# Designing a minibinder against a Roseovarius cupin

The surface this binder covers is a largely hydrophobic stretch of β-strands and their neighbouring loops on a cupin from Roseovarius sp. BRH_c41. The 71-residue binder lays two helices across it, followed by an aspartate-rich tail that ends in phenylalanines.

Target sequence: MRPDREPDFKIGPPDDPYMLRWWLIPRNEAFNVYYHRILHDDDDRALHDHPWPSFSVMMTGAIREITPEGPRILLKGDCVYRGPDMVHRLELVRGEPAETLFITGPRIREWGFHCPKGWVHWQEFVGENIGEVGRGCGEMA

Starting binder: QLTKRELPREFWDRIKKSKAKKQANPDDREIKIELVEEFIESLIKFIARYNSYYDDDDDDDDDDDDDFFFF

Co-folded model of the target and the binder:
């Protein structure tokens, strides 16, 4: 059920976005309903958590979700509730785009990446500039 | 009587209940797809109702200038 209009927001570099996002309701502080088209894998340097709880519904394609307990494949018919402290990263299967319906609750915390030496705020991990690799877990220092 | 703000909470609570109802029919992909289609039908009705409240009174106020990545 991808909307028949341009995405409302693009995440990642403007010329090669990581994700396209449509707002199915007006954005608000209580909850949001997004449609996503995912075009690239998550950053593979660490697993990340989230600022809100979420409910994700697989619409098209496949996603490999990597967690501390191991990988799993999500396909059409799968849906997943995730608490904000759940950590993961997502990969496309065979590089094929995937689409999800993505519902979030309110923001209740800052989010970041779980590095071997501790939690790193997302702004510290990804860096200050669009397209910049960022420090990640600090492997360049 | 629910306000516009309370509708997202009520809907979110229903999503949590739906998670709790997720049955152990994990081996049947066709059943999983049917359950998701039922959920999507319910969600579409909710979205239409929600947007009717929002579009009538307050159509823009997304003054949110945060531009950050979520996965």
């Amino acid at each position: 059920m991808r909307p028949d209009r341009e995405p409302d927001f693009k995440i990642g570099p403007p010329d090669d976005p990581y994700m396209l996002r449509w707002w199915l309701i007006p954005r608000n502080e209580a909850f949001n309903v997004y449609y996503h088209r995912i075009l690239h894998d998550d950053d593979d340097r660490a697993l990340h958590d989230h600022p809100w709880p979420s409910f994700s519904v697989m619409m098209t394609g496949a996603i490999r979700e990597i967690t501390p307990e191991g990988p799993r494949i999500l396909l059409k018919g799968d849906c997943v509730y995730r608490g904000p402290d759940m950590v993961h990263r997502l990969e496309l299967v065979r590089g094929e785009p995937a689409e999800t319906l993505f519902i979030t609750g309110p923001r209740i915390r800052e989010w970041g990446f779980h590095c071997p030496k501790g939690w790193v705020h997302w702004q510290e991990f990804v860096g200050e500039n669009i397209g910049e690799v960022g420090r990640g877990c600090g492997e360049m220092a | 009587q629910l306000t516009k703000r309370e509708l997202p909470r009520e809907f979110w609570d229903r999503i949590k209940k739906s998670k709790a109802k997720k049955q152990a029919n994990p081996d049947d992909r066709e059943i999983k797809i049917e359950l998701v289609e039922e959920f999507i039908e319910s969600l579409i009705k909710f979205i239409a109702r929600y947007n009717s409240y929002y579009d009538d009174d307050d159509d823009d106020d997304d003054d949110d200038d945060d531009d950050f990545f979520f996965f």

All structures and binding effects here are computed by a model, not measured. Each variant carries one binder mutation and is compared with the current lead, initially the starting design.

## 1. F39L

Binder F39, in helix 2, rests on target F55, V57 and I103. With leucine there, the variant is expected to be a much weaker binder. The model cannot place it reliably, perhaps because leucine is too small to cover this hydrophobic patch.

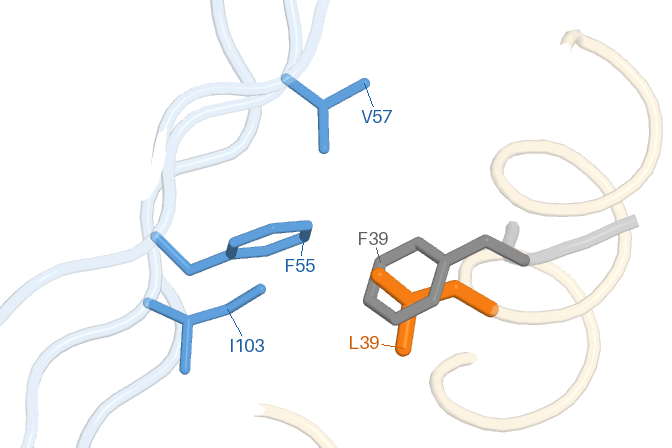
F39L beside target F55, V57 and I103, with the old side chain in gray, the new in orange and target residues in blue. These views use one predicted model apiece and draw its polar contacts as dashes; only those that persist from model to model count as bonds in the text.

## 2. K22R

In helix 1, binder K22 lies against target C79. Arginine leaves predicted binding about the same. It only grazes target F55 and C79, so exchanging one long, positive side chain for another seems to add little.

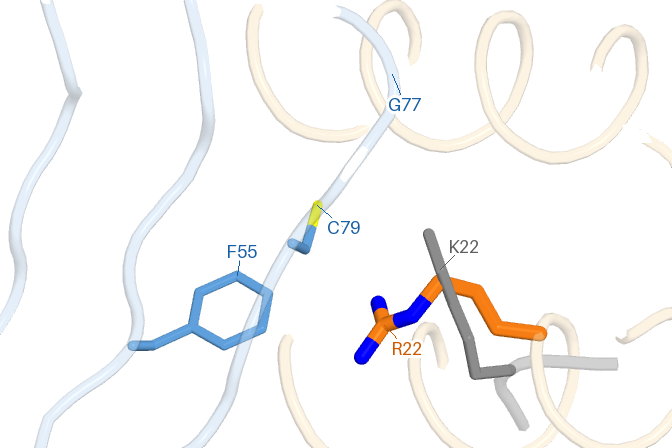
K22R with target F55, G77 and C79.

## 3. K19W

This mutation replaces a helix 1 lysine that leans on target Y81. A weaker binder is expected. Tryptophan reaches target F55, C79 and V80 as well as Y81, but binder R29 loses its hydrogen bond to target K76 and its salt bridge to D78. Those losses may outweigh the added packing.

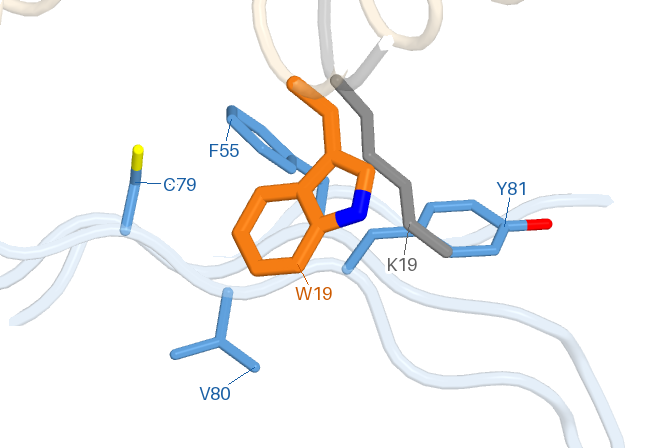
K19W with target F55, C79, V80 and Y81.

## 4. K32Y

Binder K32, in helix 2, touches target G77 and forms a salt bridge with D78. The tyrosine variant is expected to bind far more weakly, and no dependable binding arrangement emerges. Losing the positive charge beside target D78 is a plausible cause.

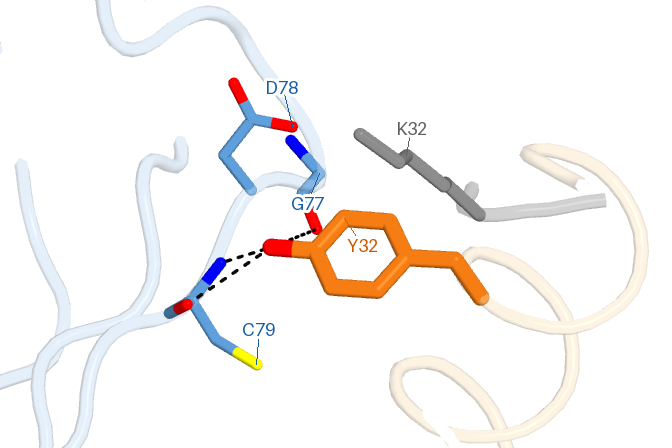
K32Y with target G77, D78 and C79.

## 5. F46L

Farther along helix 2, binder F46 meets target F31. Leucine is expected to give a much weaker binder. Its placement is uncertain, but the result suggests that target F31 needs a broad aromatic partner here.

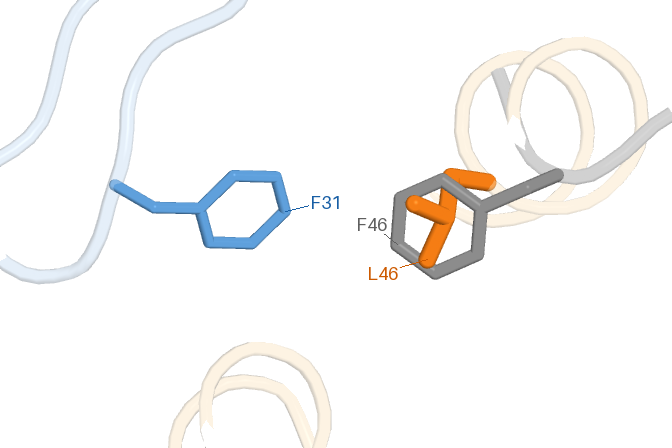
F46L with target F31.

## 6. F69W

Binder F69, in the tail, contacts target I11. Tryptophan is expected to bind about equally well. It also contacts I11, so the larger ring apparently does the same job.

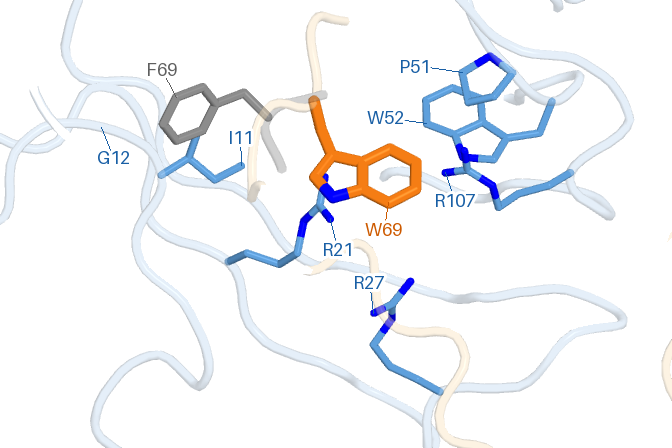
F69W with nearby target residues, including I11, R21 and W52.

## 7. L43F

Binder L43 extends from helix 2 onto target L101. The model expects the phenylalanine variant to be a far weaker binder and finds no convincing position for it. A rigid ring may not fit the space that leucine occupies.

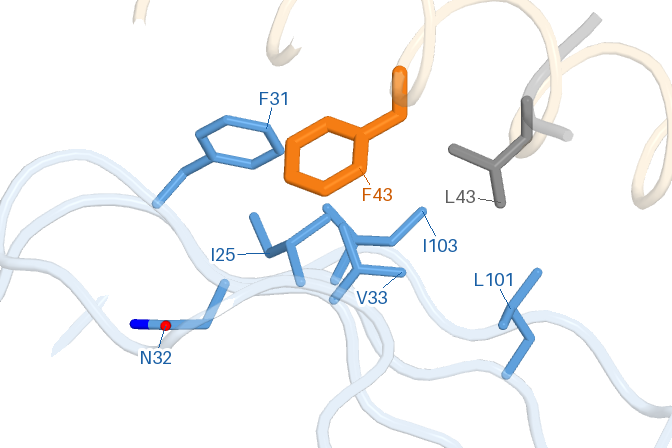
L43F with target residues including V33, L101 and I103.

## 8. V36I

Binder V36, also in helix 2, sits on target V57 and G77. Isoleucine is expected to be neither stronger nor weaker. The binder shifts, and I36 only brushes target V57, G77 and C79. The extra carbon seems to be accommodated by movement, without better packing.

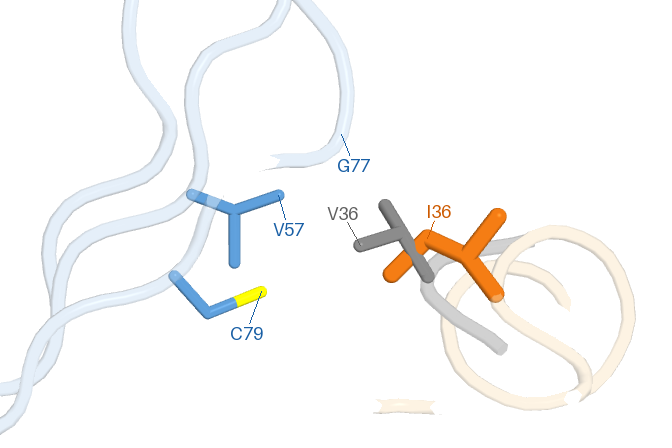
V36I with target V57, G77 and C79.

## 9. R5S

Binder R5, early in helix 1, makes no lasting contact with the target. Predicted binding is essentially unchanged with serine. It makes no lasting contact either, as expected for a position outside the interface.

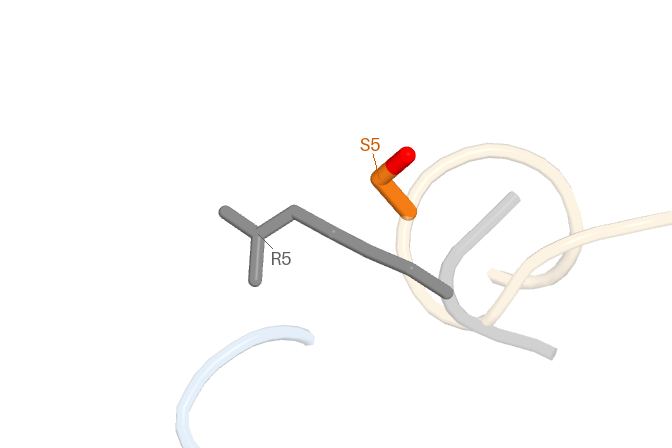
R5S, with no target residue close enough to draw.

## 10. R29I

From helix 2, binder R29 hydrogen-bonds to the backbone of target K76 and pairs with D78. This variant is expected to be a weaker binder. The binder moves, bringing I29 against target Y81 with a hydrogen bond between their backbones. That probably fails to replace the arginine's polar attachment.

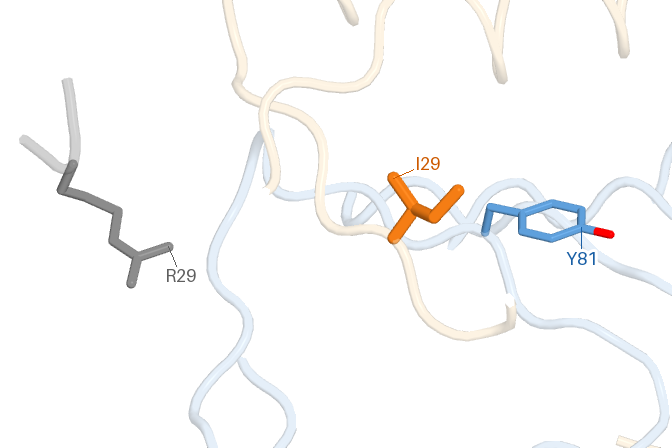
R29I with target Y81, the old binder overlaid on the new pose.

## 11. W12T

Binder W12, in helix 1, spreads over target P53, S54, Y81, T104 and G105. With threonine, a far weaker binder is expected. No reliable complex is predicted, presumably because a small, polar side chain leaves this broad surface uncovered.

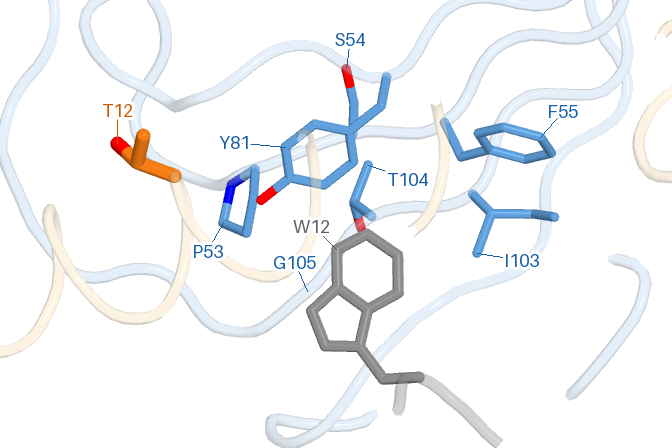
W12T with target residues including P53, Y81, T104 and G105.

## 12. F71Q

The binder's terminal residue, F71, packs against target Y18, D42 and F113. The glutamine variant is expected to be a stronger binder and becomes the current lead.

Q71 occupies a different site. It hydrogen-bonds to target H36, S56 and T100 and packs against L90 and F102, while its backbone bonds to target H48, H50 and H88. Binder D67 also gains hydrogen bonds to target R21 and W23. The likely lesson is that this histidine-rich pocket suits an amide, which can both donate and accept hydrogen bonds as phenylalanine cannot.

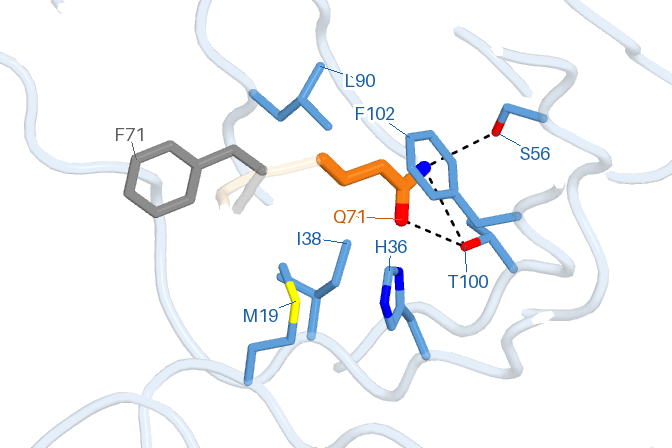
F71Q with target residues including H36, S56, L90, T100 and F102.

## 13. K32D

This mutation reverses the charge of binder K32, which touches target G77 and pairs with D78. The result is expected to be a much weaker binder than the current lead, and it has no trustworthy pose. Aspartate may repel target D78. Since neutral tyrosine also fares badly, the simplest shared explanation is the missing salt bridge.

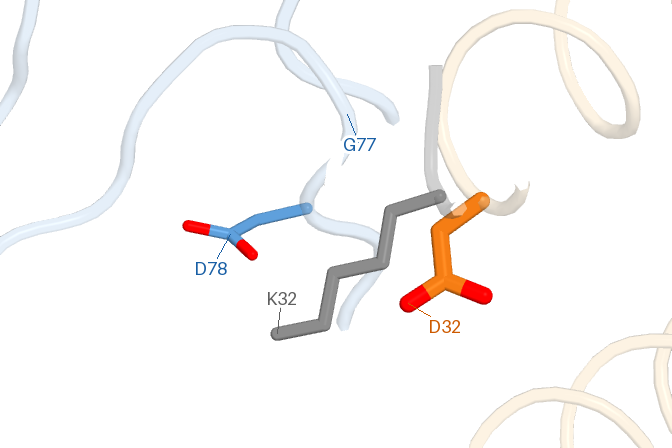
K32D with target G77 and D78.

## 14. I47V

Binder I47, in helix 2, nestles against target L24 and I25. Shortening it to valine is expected to make a far weaker binder. V47 keeps I25 but loses L24, and binder I44 and Y50 lose contact with target M1 and P26, respectively. One missing carbon apparently loosens this end of the helix.

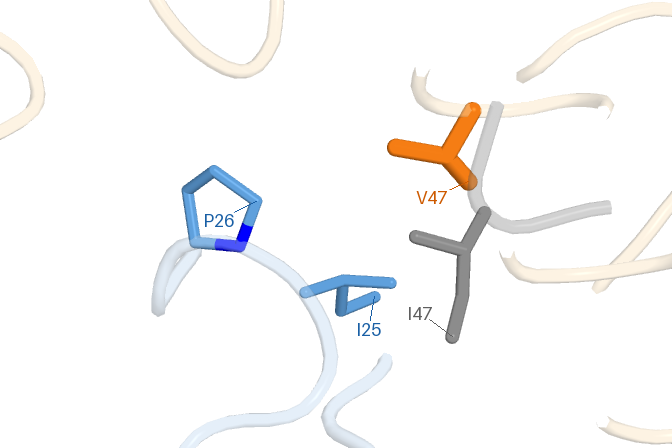
I47V with target I25 and P26, the old binder overlaid on the new pose.

## 15. I40M

In the current lead, binder I40 in helix 2 contacts target M59 and L101. Methionine is expected to yield a weaker binder. It touches the same residues, so local contacts do not explain the decline. Elsewhere, binder R29 and Q71 lose hydrogen bonds to target K76 and S56, respectively.

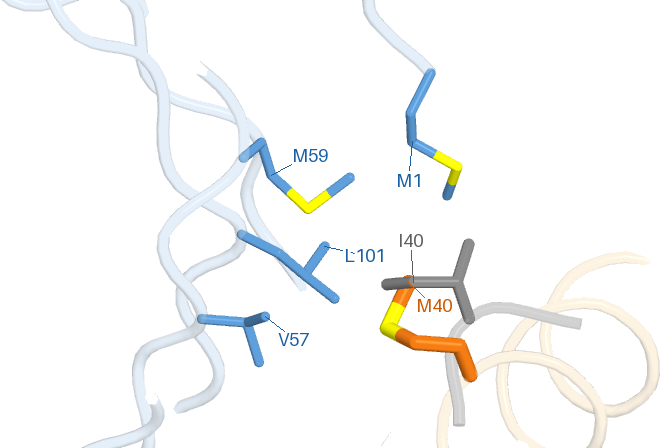
I40M with target M1, V57, M59 and L101.

## 16. K22Y

Binder K22 only skims target G77 and C79 in the current lead. With tyrosine, a stronger binder is expected, and this variant takes over as the current lead, keeping F71Q.

Y22 packs against target F55 and C79. Its neighbours in helix 1 engage too: binder K16 meets target Y81, while binder Q23 touches V80 and hydrogen-bonds to the Y81 backbone. A flat ring probably covers this hydrophobic spot better than flexible lysine or arginine.

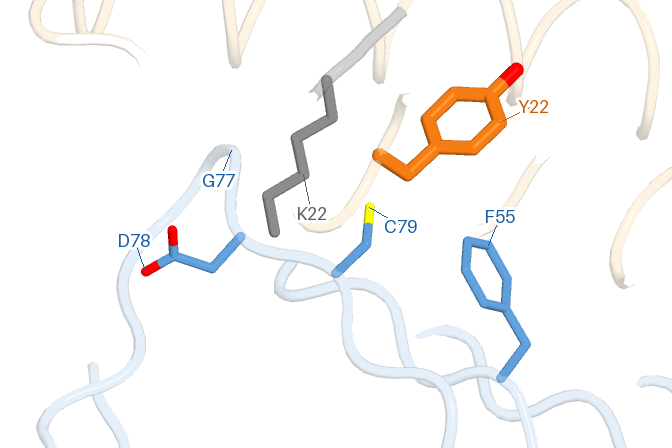
K22Y with target F55, G77, D78 and C79.

## 17. D66S

In the tail, binder D66 forms a salt bridge with target R107. Serine is expected to bind about as well, so the current lead stays. S66 hydrogen-bonds to target R27 instead, which may compensate for the lost charge pair.

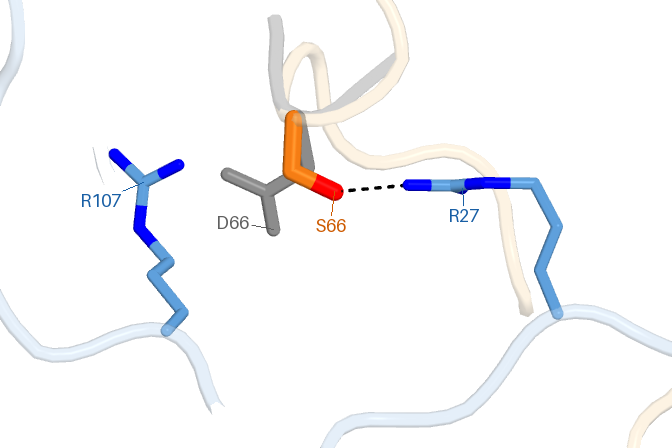
D66S with target R27 and R107.

## The resulting design

The best design is variant 16, which carries F71Q and K22Y. It is expected to be a much stronger binder than the starting design, and its interface is modelled with confidence.

Final binder: QLTKRELPREFWDRIKKSKAKYQANPDDREIKIELVEEFIESLIKFIARYNSYYDDDDDDDDDDDDDFFFQ

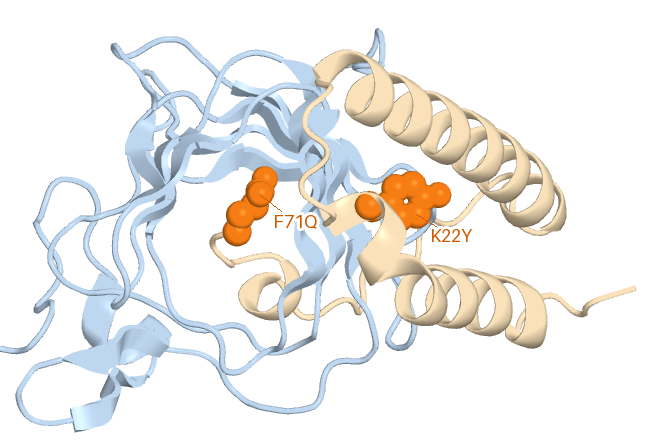
The final complex, with the target in pale blue, the binder in pale orange and the changed side chains as orange spheres.

## What this target wants from a binder

The predictions favor a closely fitted hydrophobic core. Binder W12 covers the surface around target P53 and Y81, binder F39 covers target F55, V57 and I103, and binder F46 meets target F31. These positions appear to need large aromatic side chains. Beside them, the model prefers binder I40 and L43 against target L101, and binder I47 against target L24 and I25. Even conservative changes are predicted to be costly here, although position 36 accepts valine or isoleucine.

At the edge, the predictions favor positive binder residues R29 and K32 beside target D78, and tyrosine at binder position 22 over target F55 and C79. In the tail, they favor a terminal glutamine that hydrogen-bonds within the target's histidine-rich pocket. Binder positions 5, 66 and 69 tolerate the substitutions tried.

The changes to avoid, by these predictions, are shrinking the core side chains, enlarging binder L43 or K19 to an aromatic ring, and removing either positive partner of target D78.